# Mutating a nanobody against a ricin B lectin domain-containing protein

The starting design is a 115-residue nanobody (VHH) set against strands and loops of a ricin B lectin domain-containing protein from the fungal family Orbiliaceae. All structures and binding outcomes described here are computed predictions, not measurements.

Target, possibly one domain of the protein: MSLESGRYFIRSKSTHYVLGRHYVEDRSLLPKKILGLSQTAGPPHWIIEKTSDGTYRMMVQGTYTGVIGDKLYAFLLPEPAPVEWILKAHPEHGENIYSIETKSGEGWTVEDQPESQINIHPAQDAPNQLFELVETTTWD

Starting design: QLQLVESGGGLVQAGGSMRLSCAASRNIEKYILGWHRQAPGKQRELVAKIVKDLIVYADSVKGRFTISRDNTKNTVYLQMNSLKVEDTAVYYCAAREQGGTPDYWGQGTQVTVSS

Modelled complex:
Amino acid sequence: MSLESGRYFIRSKSTHYVLGRHYVEDRSLLPKKILGLSQTAGPPHWIIEKTSDGTYRMMVQGTYTGVIGDKLYAFLLPEPAPVEWILKAHPEHGENIYSIETKSGEGWTVEDQPESQINIHPAQDAPNQLFELVETTTWD
Amino acid sequence: QLQLVESGGGLVQAGGSMRLSCAASRNIEKYILGWHRQAPGKQRELVAKIVKDLIVYADSVKGRFTISRDNTKNTVYLQMNSLKVEDTAVYYCAAREQGGTPDYWGQGTQVTVSS
């Protein structure tokens, strides 16, 4: 069963950090880091859009996401082109648990230290590569 | 059949604080829970909601209002600080099962903020 397009919180299964941009950023148009945030009050909303190819575009605070080096970023400018993500369900780990991967098999990977940037490492179904996607459109 | 009963409303001066409570007739752990309000002549609007343990606030109340719950008492709270006249409304407690329907609503409690 594929994930529906919509508005979500994204939370690491292993650390319970919510994912988003840093709450204190410079005002440049350079790419912004996506972090594992330790606070749960006021979590960032993600817009997840399913493409016609069955991949997904992942947007936070009006910015689509992609990869620079081995790190996850939000792009404020149209270049670099955002990644079309593959979301793989992991029902053995719970309802609404997913890995989020590039087409080449690299996955979003959370570090234990809070406020660390999300890494893009080979997908191995490790606990720190599993995420709960919590739909948040109720009463909007 | 979930029943919700709000309490704690009343009259308060601007700048003041008030706490609303919502007692539920059964365990609330698996529900999406929220507070809504409706001012005279306006549409009902979401004030705060809890989805699992993640919380969403309306922009107009961020930093002033806090939603919480106590699953052992089947109770949802709304702590309202730094109240403004524009917070005057009937406040409703709401719950929805995961999977969509139905919504359950309390009868509402009036909050009036005087200048």

Residues are numbered sequentially along each chain, not by an antibody scheme. In the binder's CDR2, Val51, Leu54 and Val56 cover a hydrophobic patch formed by target Phe9, Pro43 and Val134. Beside it, binder Lys52 and Asp53 form salt bridges with target Glu132 and Arg11, respectively. Near the target's C-terminus, Trp139 lies among binder Ile32, His36, Leu46, Lys49, Ala94, Arg96 and Asp103.

Each mutant is made from and compared with the working design, the best obtained so far. Mutations are always in the binder.

## 1. Leu54Val and Asp103Leu

Leu54 rests against target Phe9, Thr40, Pro43 and Val134, while Asp103 in CDR3 hydrogen-bonds to target Trp139. Replacing both is predicted to be severely damaging, and no reliable complex emerges. Valine may be too short to cover the patch, and a leucine side chain cannot accept the hydrogen bond. Either could be responsible.

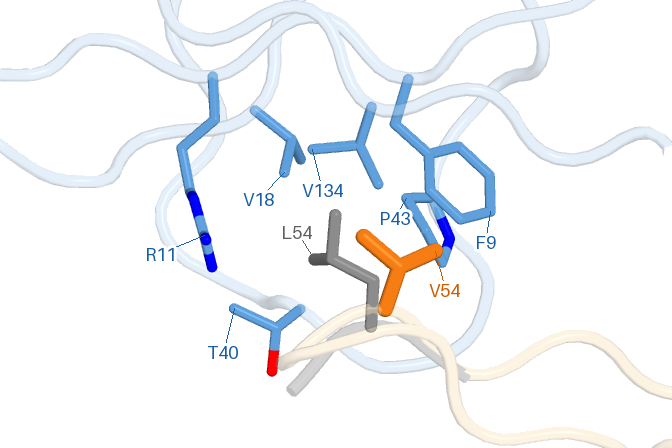
Leu54Val overlaid on the earlier pose, with the old side chain gray, the new one orange and target residues, including Phe9, Pro43 and Val134, blue. Only one of the repeated predictions is pictured each time, with dashes for its possible hydrogen bonds; only those that persist from model to model count as bonds in the text.

## 2. Val51Asn and Leu54Phe

Both CDR2 residues touch target Val134, and Leu54 also spans the rest of the hydrophobic patch. This pair is predicted to be highly damaging. The binder's placement becomes uncertain, perhaps because asparagine brings an amide against a nonpolar surface, although the bulk of phenylalanine cannot be excluded from this mutant alone.

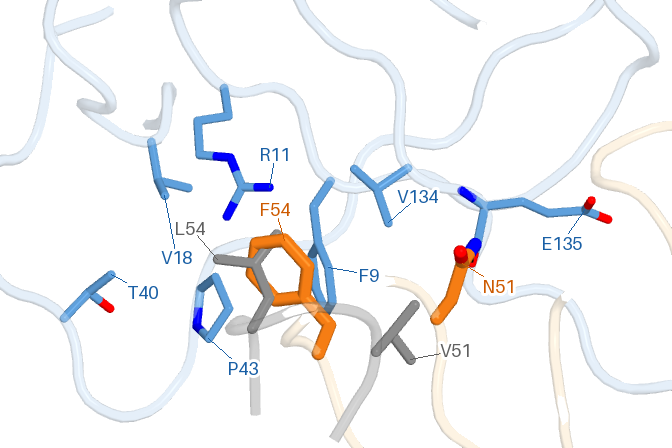
Val51Asn and Leu54Phe, with target residues including Phe9, Pro43 and Val134.

## 3. Asp53Asn and Leu54Asn

Asp53 pairs with target Arg11, next to Leu54 on the hydrophobic patch. Asparagine at both positions is predicted to do severe damage, leaving no dependable binding geometry. The side chains change little in size, so the likely cause is the loss of negative charge, of hydrophobic surface, or of both.

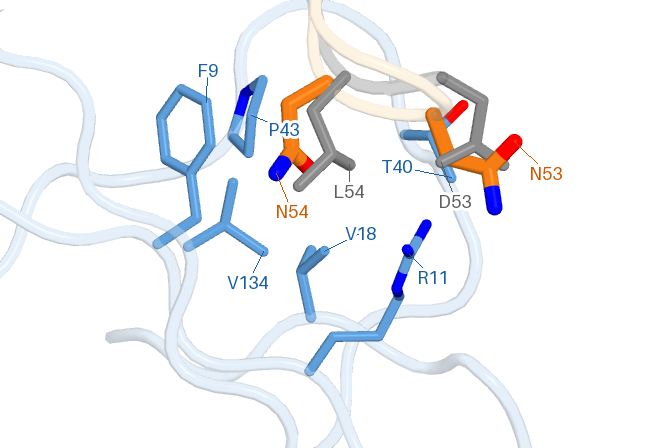
Asp53Asn and Leu54Asn overlaid on the earlier pose, near target Phe9, Arg11 and Val134.

## 4. Val56Phe

Val56 in CDR2 lies against target Phe9. Phenylalanine is predicted to be tolerated, with no clear gain, so the starting sequence remains the working design.

The ring meets target His45 instead of Phe9. Binder Lys49 gains hydrogen bonds to target His45 and Thr136, and binder Ile32 reaches Thr136, but both lose contact with target Thr138, as does binder Arg96. These gains and losses appear to cancel.

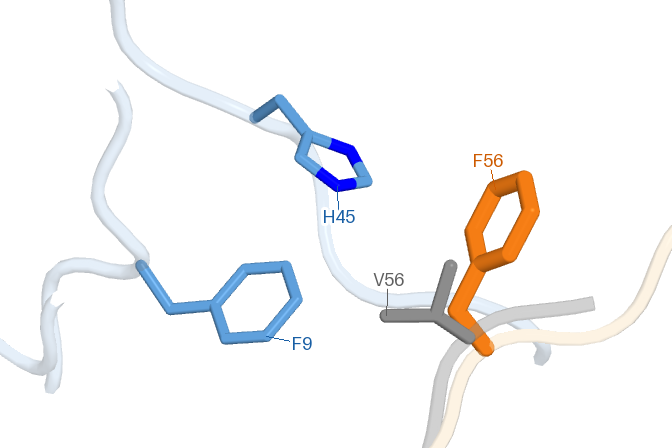
Val56Phe with target Phe9 and His45.

## 5. Leu54Phe and Gly100Ser

Leu54 occupies the hydrophobic patch, whereas Gly100 in CDR3 has no lasting contact with the target. The combination is predicted to be advantageous and becomes the working design.

Phe54 retains target Phe9, Pro43 and Val134, gives up Thr40, and reaches Arg11 and Val18. Ser100 still finds no steady partner. Broader packing by the ring or a less flexible CDR3 could explain the gain, but the two cannot be separated. Since phenylalanine can fit here, Val51Asn becomes the likelier source of damage in mutant 2.

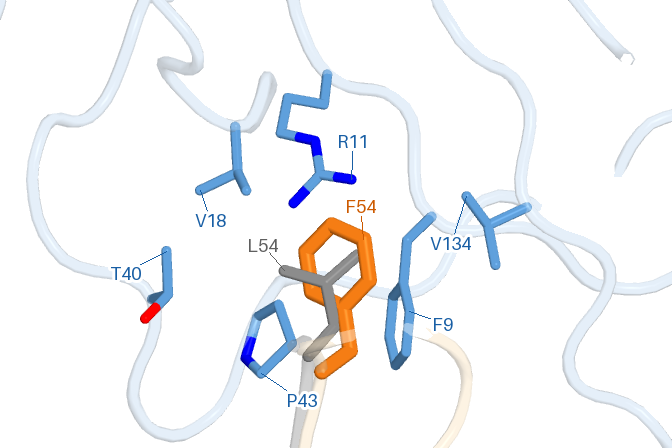
Leu54Phe among target Phe9, Arg11, Val18, Thr40, Pro43 and Val134.

## 6. Lys49Leu and Phe54Tyr

Lys49 in CDR2 hydrogen-bonds to the target backbone at Thr136 and Thr138, leans on Trp139 and pairs with Asp140, although it lies near the like charge of target Arg7. Phe54 covers the hydrophobic patch. Together the mutations are predicted to be strongly damaging.

The complex cannot be modelled reliably. Leucine would relieve any repulsion from Arg7, but probably at a greater cost in polar bonds. The tyrosine hydroxyl may also be hard to bury.

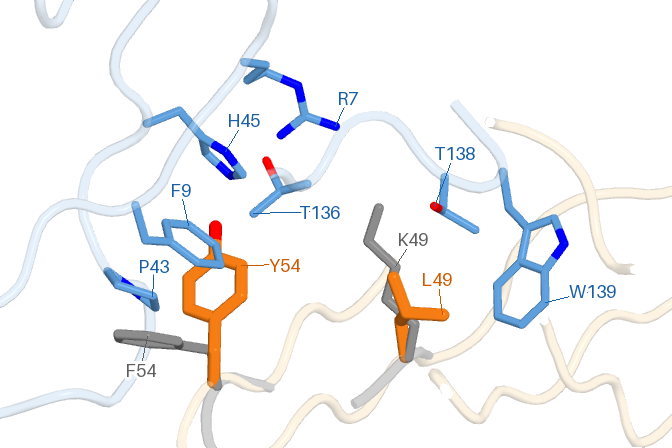
Lys49Leu and Phe54Tyr overlaid on the earlier pose, with target residues including Arg7, Phe9, Thr136 and Trp139.

## 7. Ile32Met and Ala95Leu

Ile32 in CDR1 contacts target Thr138 and Trp139, and Ala95 in CDR3 only grazes that tryptophan. The prediction is one of severe damage, with no well-defined complex. Both replacements are hydrophobic, which points to shape: a longer methionine or a bulkier leucine may distort the site that receives Trp139.

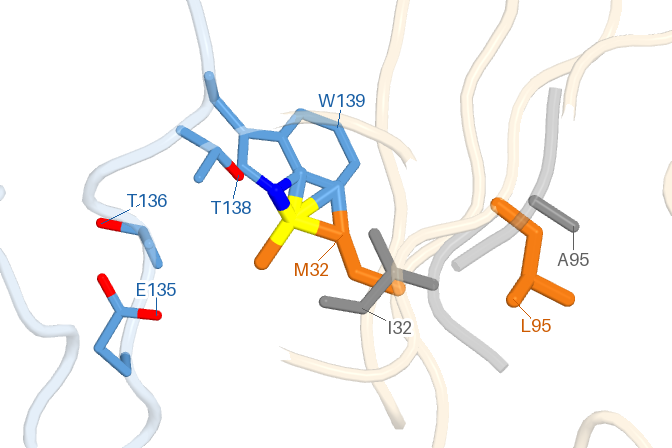
Ile32Met and Ala95Leu with target Glu135, Thr136, Thr138 and Trp139.

## 8. Ile32Met and Phe54Asp

Ile32, beside target Thr138 and Trp139, now changes along with Phe54 on the hydrophobic patch. This mutant is also predicted to be highly damaging, and its position on the target is unresolved. Burying a carboxylate against nonpolar groups should be costly, but Ile32Met, shared with the previous mutant, may contribute.

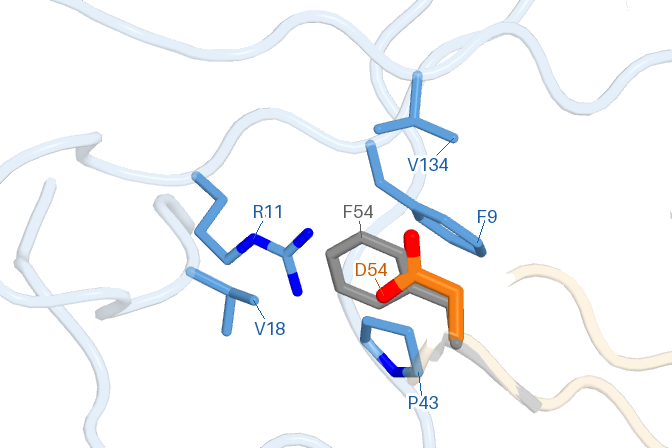
Phe54Asp overlaid on the earlier pose, with target Phe9, Arg11, Val18, Pro43 and Val134.

## 9. Ile55Ala and Asp103Val

Ile55 in CDR2 brushes target Pro43, while Asp103 lies against target Trp139 and hydrogen-bonds to it. Changing the two is predicted to be very damaging.

Ala55 still brushes Pro43, and Val103 still touches Trp139 but without the hydrogen bond. Binder Arg96 gains contact with Trp139, while binder Lys49 loses its salt bridge to target Asp140 and binder Val56 leaves target Phe9. The missing hydrogen bond is a plausible cause, though shortening Ile55 could also loosen CDR2.

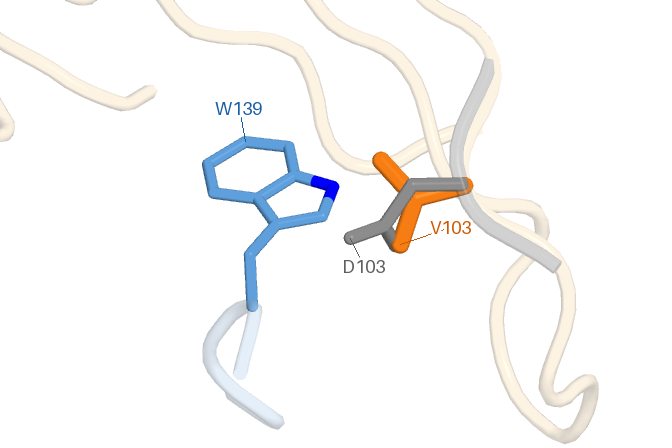
Asp103Val beside target Trp139, with the old binder overlaid on the new pose.

## 10. Ile32Leu and Val56Thr

Ile32 sits against target Thr138 and Trp139, and Val56 against target Phe9. These size-preserving mutations are predicted to be severely damaging, and no trustworthy arrangement is found. Leucine moves a branch point, which may spoil the fit near Trp139, while threonine adds a hydroxyl. Their separate effects are unknown.

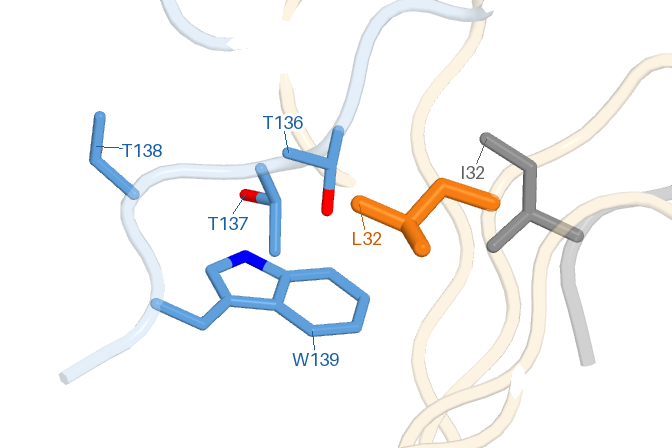
Ile32Leu with target Thr136, Thr137, Thr138 and Trp139.

## 11. Lys49Tyr and Arg96Gly

Lys49 bonds to the target's C-terminal segment, and Arg96 in CDR3 touches target Thr138. Heavy damage is predicted for this pair, which cannot be placed with any certainty. Tyrosine probably cannot reproduce the bonds of the lysine's ammonium group, and glycine removes a contacting side chain and may slacken CDR3.

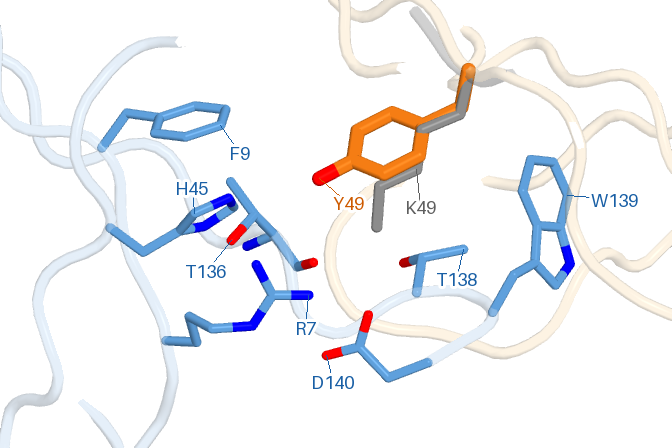
Lys49Tyr overlaid on the earlier pose, with target residues including Arg7, Thr136, Trp139 and Asp140.

## 12. Thr101Lys

Thr101 in CDR3 makes no persistent contact with the target. Lysine here is predicted to be advantageous, and it joins Phe54 and Ser100 in the working design.

Lys101 has no regular partner either, and binder Lys49 loses its salt bridge to target Asp140, so that bridge appears dispensable. The contacts do not explain the gain.

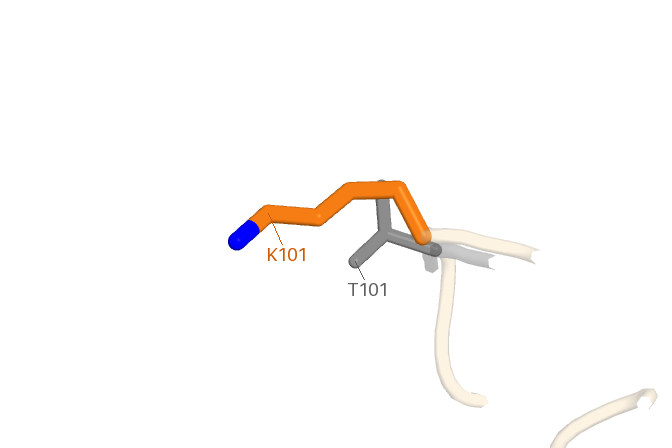
Thr101Lys, with the old binder overlaid on the new pose and no target residue near enough to draw.

## 13. Gly99Arg

Gly99 in CDR3 hydrogen-bonds through its backbone to target Glu135. Arginine is predicted to be damaging and is not kept.

Arg99 forms a salt bridge with target Glu4 and rests on Glu135, but the backbone bond disappears. Binder Ile32 and Lys49 also rearrange along target Thr136 to Thr138. The new ion pair may not repay the loss of the close approach that glycine allows.

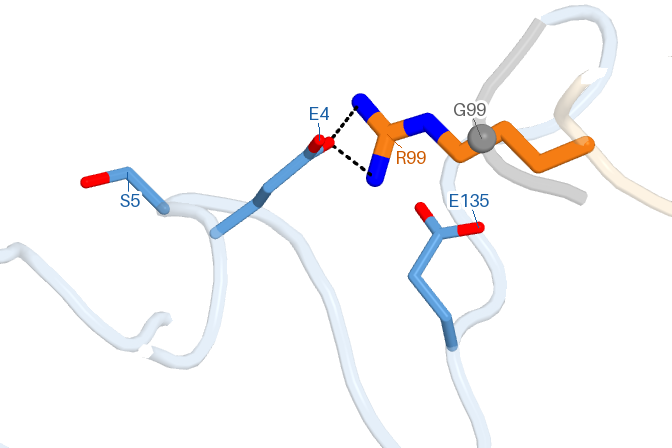
Gly99Arg with target Glu4, Ser5 and Glu135.

## 14. Ala95Gly

Ala95 makes only glancing contact with target Trp139. Removing its methyl group is predicted to be damaging. Gly95 touches just as lightly, so the contacts offer no explanation, but added flexibility at the base of CDR3 is one possibility.

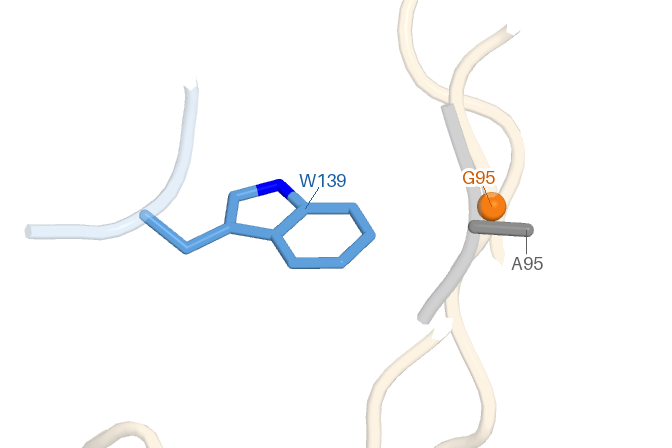
Ala95Gly beside target Trp139.

## 15. Asp53Ala

Asp53 in CDR2 forms the salt bridge with target Arg11. This single mutation is predicted to be severely damaging. Ala53 hardly reaches the arginine and no other contact changes, suggesting that the bridge itself matters. Its loss may account for mutant 3 as well.

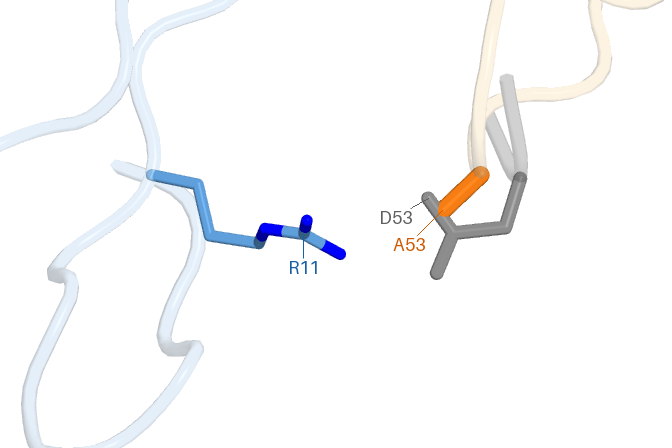
Asp53Ala beside target Arg11.

## 16. Phe54Leu and Val56Ser

Phe54 contacts target Phe9, Arg11, Val18, Pro43 and Val134, while Val56 now touches Phe9 and Pro43. The pair is predicted to be advantageous, and both mutations enter the working design.

Leu54 keeps all of the ring's partners except Val18. Ser56 skims target Phe9, Gly42, Pro43 and His45, and binder Lys52 settles against target Glu132. A smaller residue at 56 may help CDR2 seat itself, although neither mutation is tested alone. Evidently position 54 need not be aromatic. Position 56 can also accept a hydroxyl, which shifts suspicion in mutant 10 toward Ile32Leu.

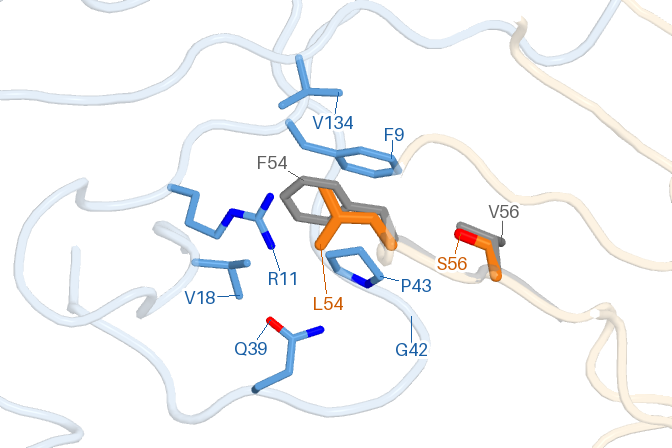
Phe54Leu and Val56Ser, with target residues including Phe9, Arg11, Pro43 and Val134.

## The final design

Mutant 16 is the best design overall: QLQLVESGGGLVQAGGSMRLSCAASRNIEKYILGWHRQAPGKQRELVAKIVKDLISYADSVKGRFTISRDNTKNTVYLQMNSLKVEDTAVYYCAAREQGSKPDYWGQGTQVTVSS

It carries Val56Ser, Gly100Ser and Thr101Lys, with position 54 back to leucine. It is predicted to be far better than the start, and its interface is modelled with confidence. None of the changed side chains makes a firm target contact, so any benefit from them is probably indirect.

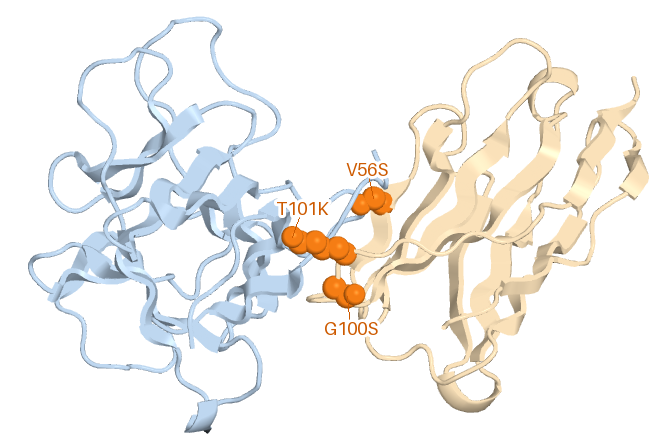
The final complex, with the target pale blue, the binder pale orange and side chains that differ from the start as orange spheres.

## What the target wants from a binder

On the patch formed by target Phe9, Pro43 and Val134, the predictions favor nonpolar binder residues: valine at 51 and leucine or phenylalanine at 54. Position 56 is more permissive, accepting valine, phenylalanine or serine. Complementary charges flank the patch, with binder Lys52 facing target Glu132 and, on firmer evidence, binder Asp53 facing target Arg11.

Target Trp139 is best housed among binder Ile32, His36, Leu46, Lys49, Ala94, Asp103 and Trp105, so the framework is part of the interface. Binder Lys49 also supplies hydrogen bonds to target His45, Thr136 and the backbone of Thr137. In CDR3, the predictions favor Ala95, Gly99 and Lys101.

The clearest changes to avoid are removing the carboxylate at 53, putting a bulky residue such as arginine at 99, and placing glycine at 95. With less certainty, because the mutations come in pairs, the predictions also disfavor polar groups at 51 or 54 and replacement of Ile32, Lys49 or Asp103.